Biochemist: The target is a DUF4232 domain-containing protein from Alphaproteobacteria: MSNATHSADACQWTATTIHGIDTVNLTVKGVCQEPTPGFKLTLNPVNLPGADPSTLTLVLTAAPPTGIEPQHVTPTPVEYGQTFVLPRAHPPTNVVIFERAATVHVNAQSPGPL

The starting design is a 94-residue minibinder: SRELRRKAKALIERFNAAFDEVLPHLSGPDREKVRERMKFIASSRQPSDKLILALGLASIIASKYPHFEGVFAEVRREAYAVLAELQAEARRQQ

A model of the two together, with the target as the first chain:
């Protein structure tokens, strides 16, 4: 059975880490095309049975606006952050956005200039 | 707490009722996908994972079928609140 689900359907994803002295800060960012302005998006981690330990699984949820909004497609951001304290915890190499069937490679970045 | 876990279980039952209500109105492929995801929710052990998965599934259905947003609105709002309490409890104890 084919599982050809579009990974960039309504959203574009990136995942990056920034390494500090004893920490790694993972940031997952998305921009999703929502039907109106005012959607609030969240990402929540879940533990799936049989999950690869190098993969972080996130579930996207969307809360519609509480008031009347124009009916035009609106790029809507979402962000998830997690800190891993070395050496006990290690960041993932991949992030899966479960309900969107998207796998996002985690790209390491150096700390920025002071 | 036992109260939060009982609330979570009740919410999952309400999600399943809502999914069952909308299922006959989905396209054939979407119906099969939703049934598969409902089984996946049922097999998850932790209440917070079940709620997160149910919220995700409801979000996808409501996005693709906006006229069903009202079916999920109250249960999603309550589930988000209970999830936040479960997550706060877990951080305090672990």
């Amino acid at each position: 059975m084919s599982n050809a689900t579009h990974s960039a359907d309504a959203c574009q994803w990136t995942a990056t880490t920034i390494h500090g002295i004893d920490t790694v800060n993972l940031t997952v960012k998305g921009v999703c095309q929502e039907p109106t302005p005012g959607f609030k998006l969240t990402l929540n981690p879940v533990n799936l049975p049989g999950a690869d330990p190098s993969t972080l699984t996130l579930v996207l949820t969307a809360a519609p606006p509480t008031g009347i909004e124009p009916q035009h497609v609106t790029p809507t951001p979402v962000e998830y952050g997690q800190t891993f304290v070395l050496p006990r915890a290690h960041p993932p190499t991949n992030v899966v956005i479960f309900e969107r069937a998207a796998t996002v490679h985690v790209n390491a970045q150096s700390p920025g200039p002071l | 707490s036992r109260e939060l876990r009982r609330k979570a279980k009740a919410l999952i039952e309400r999600f399943n009722a809502a999914f069952d209500e909308v299922l006959p109105h989905l396209s054939g492929p979407d119906r099969e996908k939703v049934r598969e995801r409902m089984k996946f929710i049922a097999s998850s052990r932790q209440p917070s994972d079940k709620l997160i998965l149910a919220l995700g599934l409801a979000s996808i259905i409501a996005s693709k079928y906006p006229h069903f947003e009202g079916v999920f609105a109250e249960v999603r709002r309550e589930a988000y609140a209970v999830l936040a309490e479960l997550q706060a409890e877990a951080r305090r104890q672990q």

How does it sit on the target?

Structural biologist: The structures and binding effects are all computed, not measured. The binder's helix 3 lays D49 against target V46, I52 against target N44, V46 and V59, L53 against target L48 and F98, and I60 against target E99. From helix 2, R37 and F40 meet target F98, and R37 forms a salt bridge with target E99. From helix 4, R76 hydrogen-bonds to the backbone of target A62, and Q87 to target N44. Each step alters the template, meaning the best binder so far.

Biochemist: How would D to G at position 49, the residue resting on target V46, change engagement?

Structural biologist: Predicted engagement weakens sharply, and the template stays. The variant has no reliably placed complex. Glycine probably costs both the side-chain contact and some stability in helix 3.

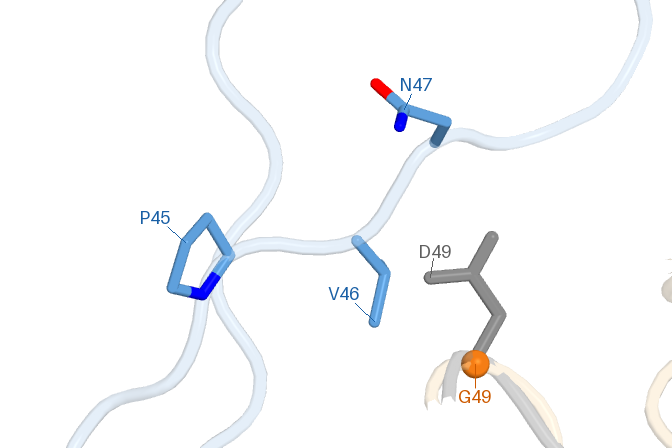
D to G at position 49, overlaid on the template's pose near target P45, V46 and N47, with the old side chain gray, the new residue orange and the target blue. Dashes in these pictures mark polar contacts in a single prediction; only those that persist from model to model count as bonds in the text.

Biochemist: S63, in helix 3, has no steady target contact. Does S to H there hurt or help?

Structural biologist: Neither, in the prediction, so serine stays. The histidine hydrogen-bonds to target E34, but an exposed bond may barely repay the water it displaces.

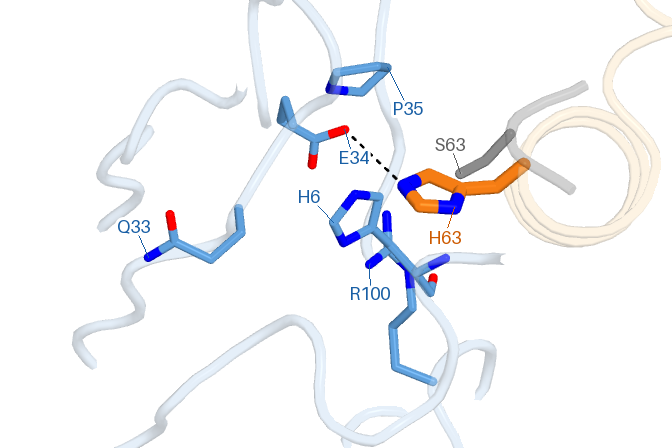
S to H at position 63, with target H6, Q33, E34, P35 and R100.

Biochemist: D20, in helix 1, also lacks a steady contact. Does D to E there tighten or loosen the complex?

Structural biologist: The modelled complex is about as tight, and the template stands. Binder Y80 gains a hydrogen bond to target T61, but the glutamate keeps the same charge away from the interface, presumably why it matters little.

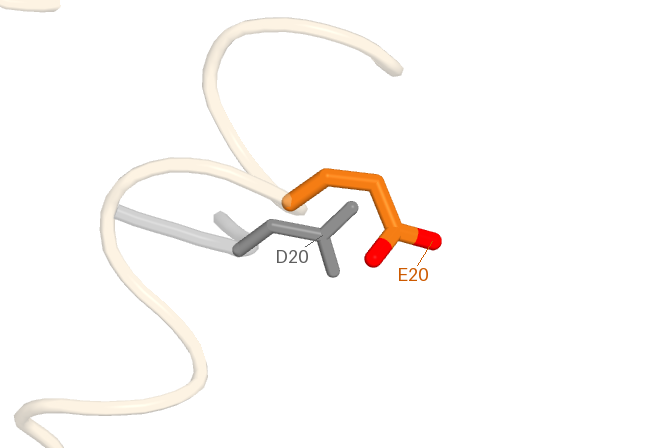
D to E at position 20, with no target residue close enough to draw.

Biochemist: Take D to V at position 49 with G to S at position 56. D49 rests on target V46, while G56 grazes target V59, L60 and T61. Does the pair weaken binding?

Structural biologist: No, predicted binding looks unaffected, and neither is kept. Valine preserves the contact with target V46 and serine hydrogen-bonds to target E99, while binder L53 loses target L48. The changes could each be neutral or could cancel.

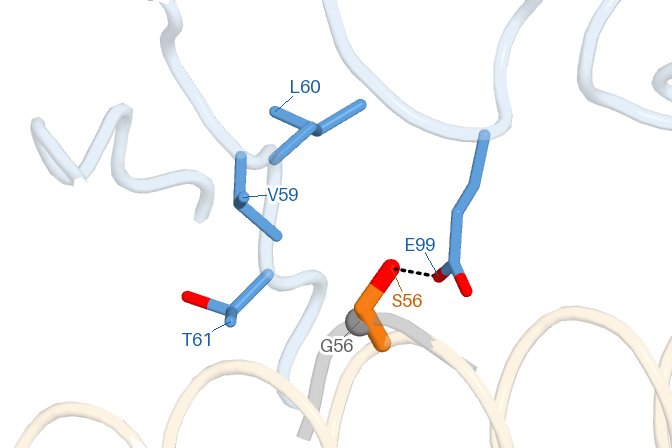
G to S at position 56, with target V59, L60, T61 and E99.

Biochemist: Y80, in helix 4, holds no steady contact in the template. How would Y to E there change engagement?

Structural biologist: It strengthens predicted engagement, and E80 enters the template. The glutamate has no steady partner either, but binder S59 now packs against target T61. Removing the bulky ring may let the helices settle differently, though that explanation is indirect.

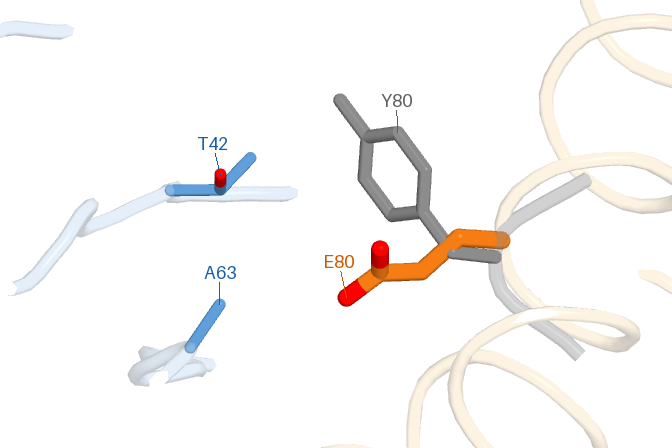
Y to E at position 80, with target T42 and A63.

Biochemist: Say whether K to A at position 64 with R to Y at position 76 hurts or helps.

Structural biologist: K64, in helix 3, has no steady partner, while R76 bonds to the backbone of target A62. The pair hurts predicted binding and is dropped. Alanine touches target M1, but tyrosine only skims target T61, A62 and A63, and binder S59 loses target T61. Losing arginine's hydrogen bond is a plausible cost, but either change could be responsible.

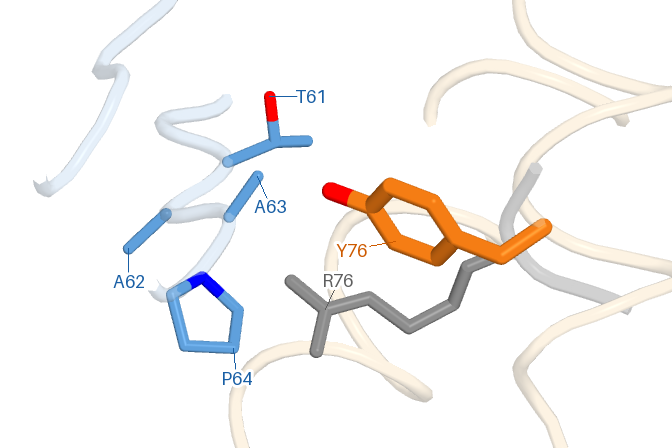
R to Y at position 76, with target T61, A62, A63 and P64.

Biochemist: L57, in helix 3, just brushes target E99. Does L to R there tighten or loosen the complex?

Structural biologist: Neither, as modelled, so leucine remains. Arginine makes a salt bridge and a backbone hydrogen bond with target E99. Binder L53 gains target V46, while binder E69 loses target P64. With binder R37 already pairing with that glutamate, another positive charge may add little.

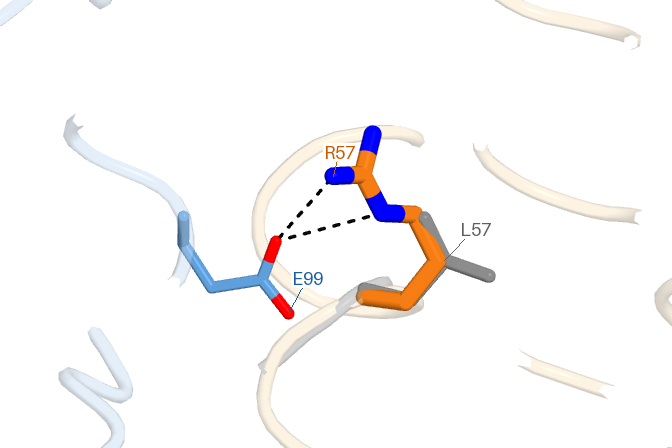
L to R at position 57, with target E99.

Biochemist: Does I to W at position 52, together with S to L at position 63, weaken binding?

Structural biologist: I52 nestles among target N44, V46 and V59, and S63 has no steady partner. Yes, predicted binding falls steeply, and both are discarded. No dependable pose emerges. Tryptophan may be too large for the isoleucine's site, although this step does not separate the changes.

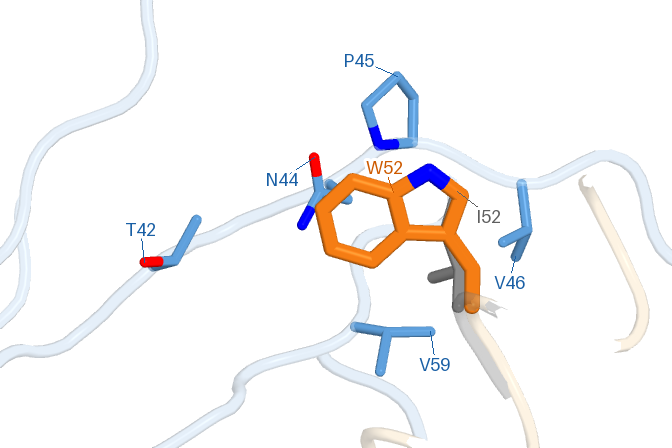
I to W at position 52, overlaid on the template's pose near target N44, V46 and V59.

Biochemist: I60 lies against target E99. How would I to V at position 60 change engagement?

Structural biologist: Computed engagement is essentially unchanged, as is the template. Valine still reaches target E99, and binder L53 picks up target V46. Isoleucine's extra carbon seems dispensable.

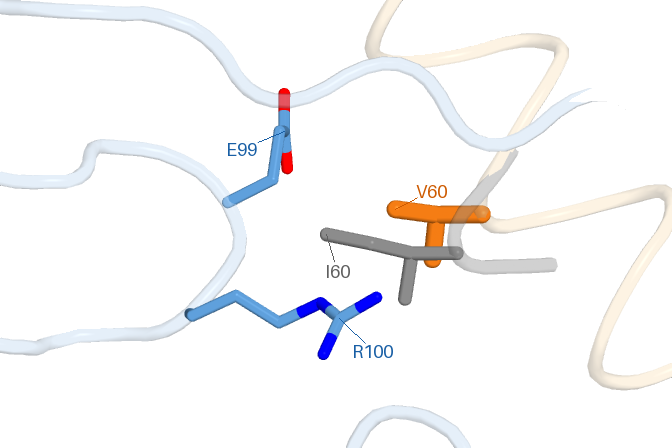
I to V at position 60, with target E99 and R100.

Biochemist: Does K to L at position 64 hurt or help on its own, given that the lysine has no steady contact?

Structural biologist: It hurts in the prediction, so lysine stays. Leucine finds no partner either, and the contacts don't explain the loss. Lysine's charge or its preference for water may matter, which is further reason not to blame the earlier paired loss on position 76 alone.

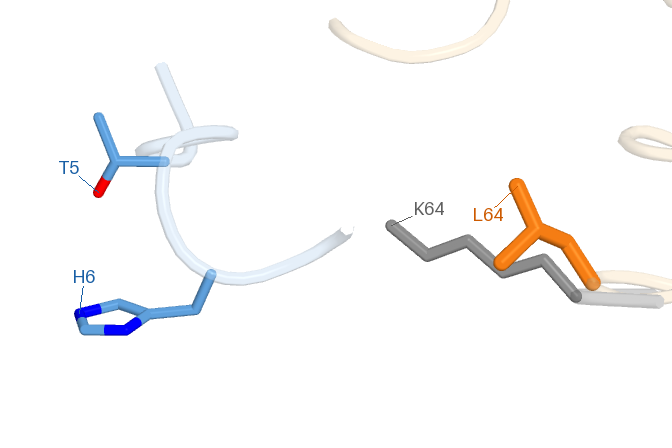
K to L at position 64, with target T5 and H6.

Biochemist: Back at the contact with target V46, does D to S at position 49 tighten or loosen the complex?

Structural biologist: It loosens the modelled complex and is not kept. Serine only grazes target V46 and N47, although binder Q46 gains a hydrogen bond to target N47. Alongside the glycine and valine variants, this suggests that enough bulk to reach target V46 matters more than charge.

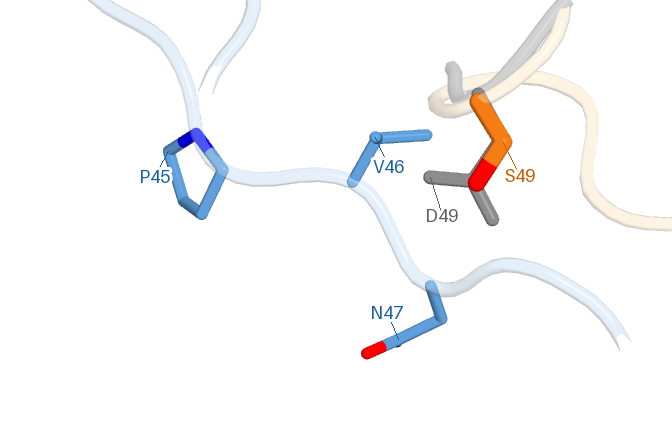
D to S at position 49, with target P45, V46 and N47.

Biochemist: In helix 2, F40 leans on target F98 and S43 scarcely reaches target P49. Does F to L at position 40 with S to I at position 43 weaken binding?

Structural biologist: No, predicted binding strengthens, and both join the template. Leucine contacts target L48, P49 and F98, and isoleucine sits against target P49. These aliphatic side chains probably cover the hydrophobic patch more fully, but neither can be credited alone.

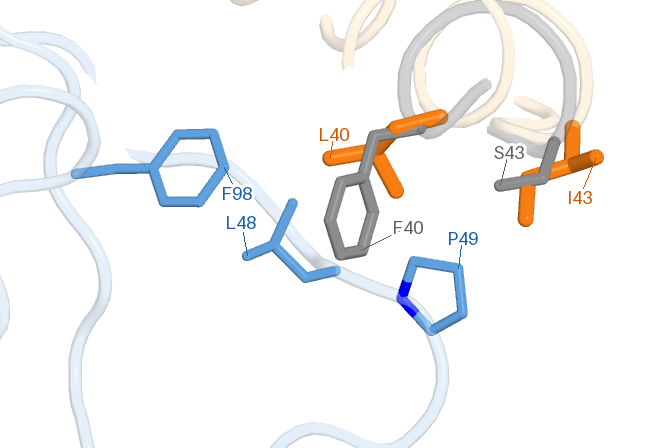
F to L at position 40 and S to I at position 43, with target L48, P49 and F98.

Biochemist: I60 now touches target E99 and R100. How would I to A at position 60 change engagement?

Structural biologist: Engagement is predicted to strengthen, so A60 is carried forward. Alanine meets target M1 and E99. Binder L53 gains target V46, while binder L40 gives up target P49 and F98. Since valine made no difference, the benefit may require a smaller, unbranched residue that lets helix 3 sit closer.

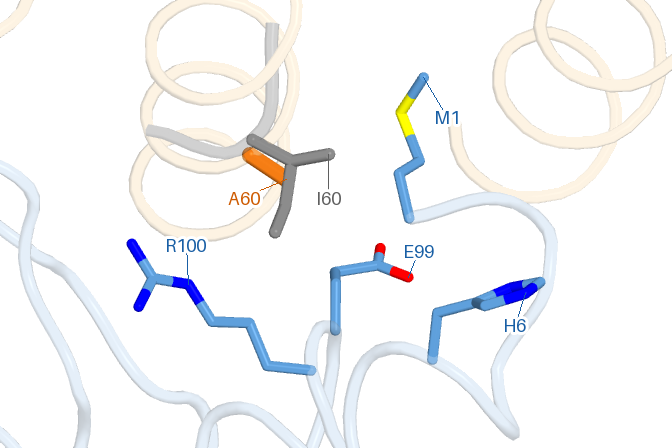
I to A at position 60, with target M1, H6, E99 and R100.

Biochemist: Say whether I to M at position 52, amid target N44, V46 and V59, hurts or helps.

Structural biologist: It hurts predicted binding badly, and isoleucine stays. Methionine touches the same residues, and binder D49 even gains target N47, so the contacts alone don't account for it. Isoleucine's compact, branched shape may fit where a longer, flexible chain does not.

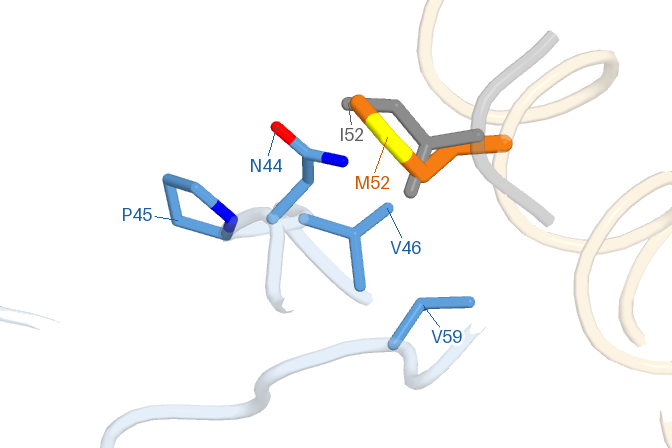
I to M at position 52, with target N44, P45, V46 and V59.

Biochemist: Does S to L at position 59 with E to L at position 69 tighten or loosen the complex?

Structural biologist: S59, in helix 3, touches target T61 and bonds to the backbone of target A62; E69, in helix 4, rests on target P64. The modelled complex loosens, and the pair is dropped. L59 spreads over target L60, T61 and A62, while L69 has no steady contact. Packing shifts elsewhere, with gains at target F98, T61 and P64 and losses at target M1. Both binder positions 59 and 76 lose their hydrogen bonds to target A62, and added hydrophobic contact may be a poor substitute along that strand.

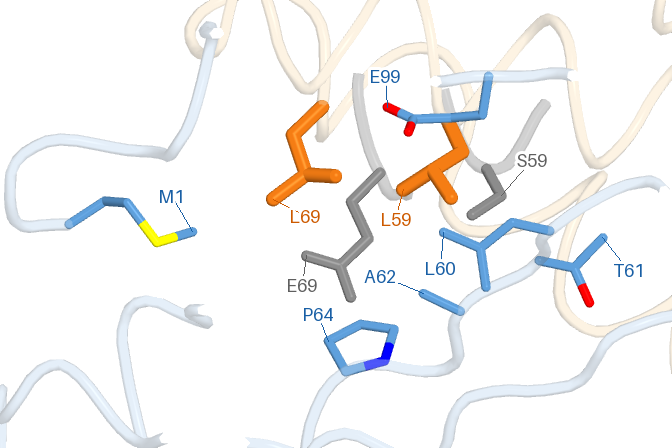
S to L at position 59 and E to L at position 69, with target L60, T61, A62 and P64.

Biochemist: L53 spans target V46, L48 and F98, and K64 now brushes target S2 and N3. Does L to V at position 53 with K to T at position 64 weaken binding?

Structural biologist: Yes, predicted binding is much weaker, so the template holds. Valine only skims target V46, L48 and E99, and threonine has no steady partner. Binder L40 regains target F98, but contacts with target M1 and P64 are lost. Valine is probably too short for the hydrophobic patch, though replacing K64 may contribute too.

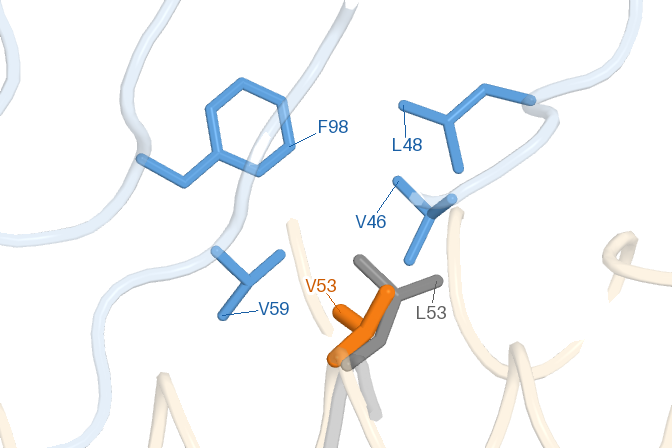
L to V at position 53, with target V46, L48, V59 and F98.

Biochemist: S44, in a binder loop, lightly touches target P49. How would S to M there change engagement?

Structural biologist: Expected engagement stays about level, and serine is retained. Methionine lies against target L48 and P49, while binder I61 loses target M1. More packing at this rim may add little with binder L40 and I43 already there.

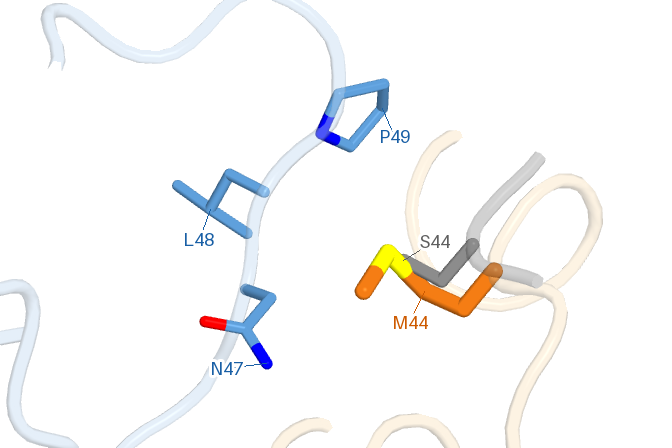
S to M at position 44, with target N47, L48 and P49.

Biochemist: A60 meets target M1 and E99. Does A to G at position 60 hurt or help?

Structural biologist: Neither, by the prediction, and alanine stays. Glycine makes no steady contact, which suggests that staying small matters more here than anything the side chain touches.

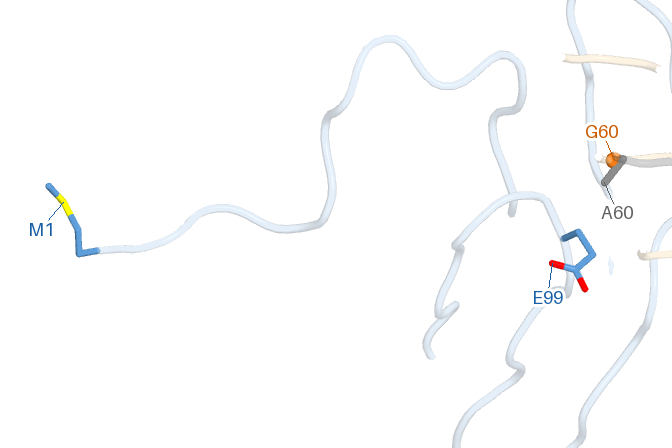
A to G at position 60, with target M1 and E99.

Biochemist: L55, in helix 3, makes only glancing contact with target T61. Does L to V there tighten or loosen the complex?

Structural biologist: It loosens the modelled complex greatly, so leucine remains. Valine actually packs against target T61, but binder D30 and I61 both lose target M1. Valine is shorter and less suited to a helix, so it may disturb how the binder's helices fit together.

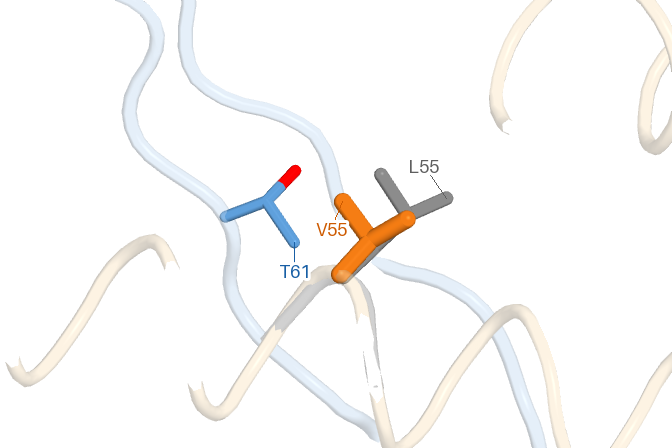
L to V at position 55, with target T61.

Biochemist: Which design comes out best overall?

Structural biologist: The one carrying Y to E at position 80, F to L at position 40, S to I at position 43 and I to A at position 60. Its predicted binding is far better than the start's, and its interface is confidently modelled: SRELRRKAKALIERFNAAFDEVLPHLSGPDREKVRERMKLIAISRQPSDKLILALGLASAIASKYPHFEGVFAEVRREAEAVLAELQAEARRQQ

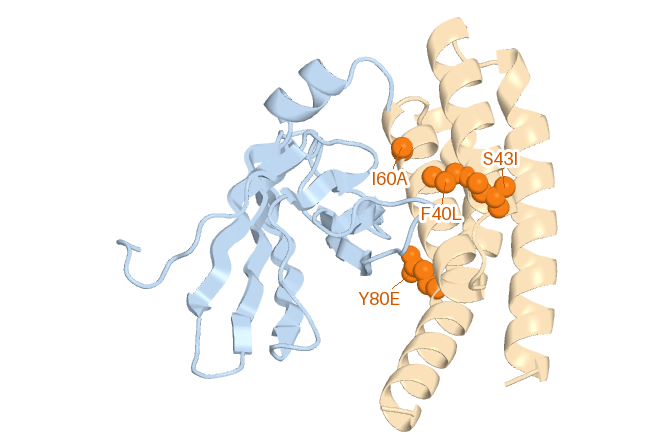
The whole final complex, with the target pale blue, the binder pale orange and the side chains that differ from the start as orange spheres.

Biochemist: So what does this target want from a binder?

Structural biologist: The predictions favor a closely fitted helix 3. That means isoleucine at 52 against target N44, V46 and V59, probably leucine at 53 to span target V46, L48 and F98, enough side chain at 49 to reach target V46, and alanine or glycine at 60 beside target M1 and E99. On helix 2, they favor leucine at 40 paired with isoleucine at 43, covering target L48 and P49.

Around that core, the best design keeps hydrogen bonds from binder S59 and R76 to the backbone of target A62 and from binder Q87 to target N44, plus binder R37's salt bridge to target E99, though no step isolates these. Binder D30, K33, V34 and I61 gather around target M1. The predictions also prefer leucine at 55, lysine at 64 and glutamate at 80, despite little direct contact.

They disfavor shrinking position 49, reshaping 52, putting valine at 55 and, more tentatively, trading backbone hydrogen bonds for hydrophobic bulk. Extra polar contacts to target E34 or E99 bring no predicted gain.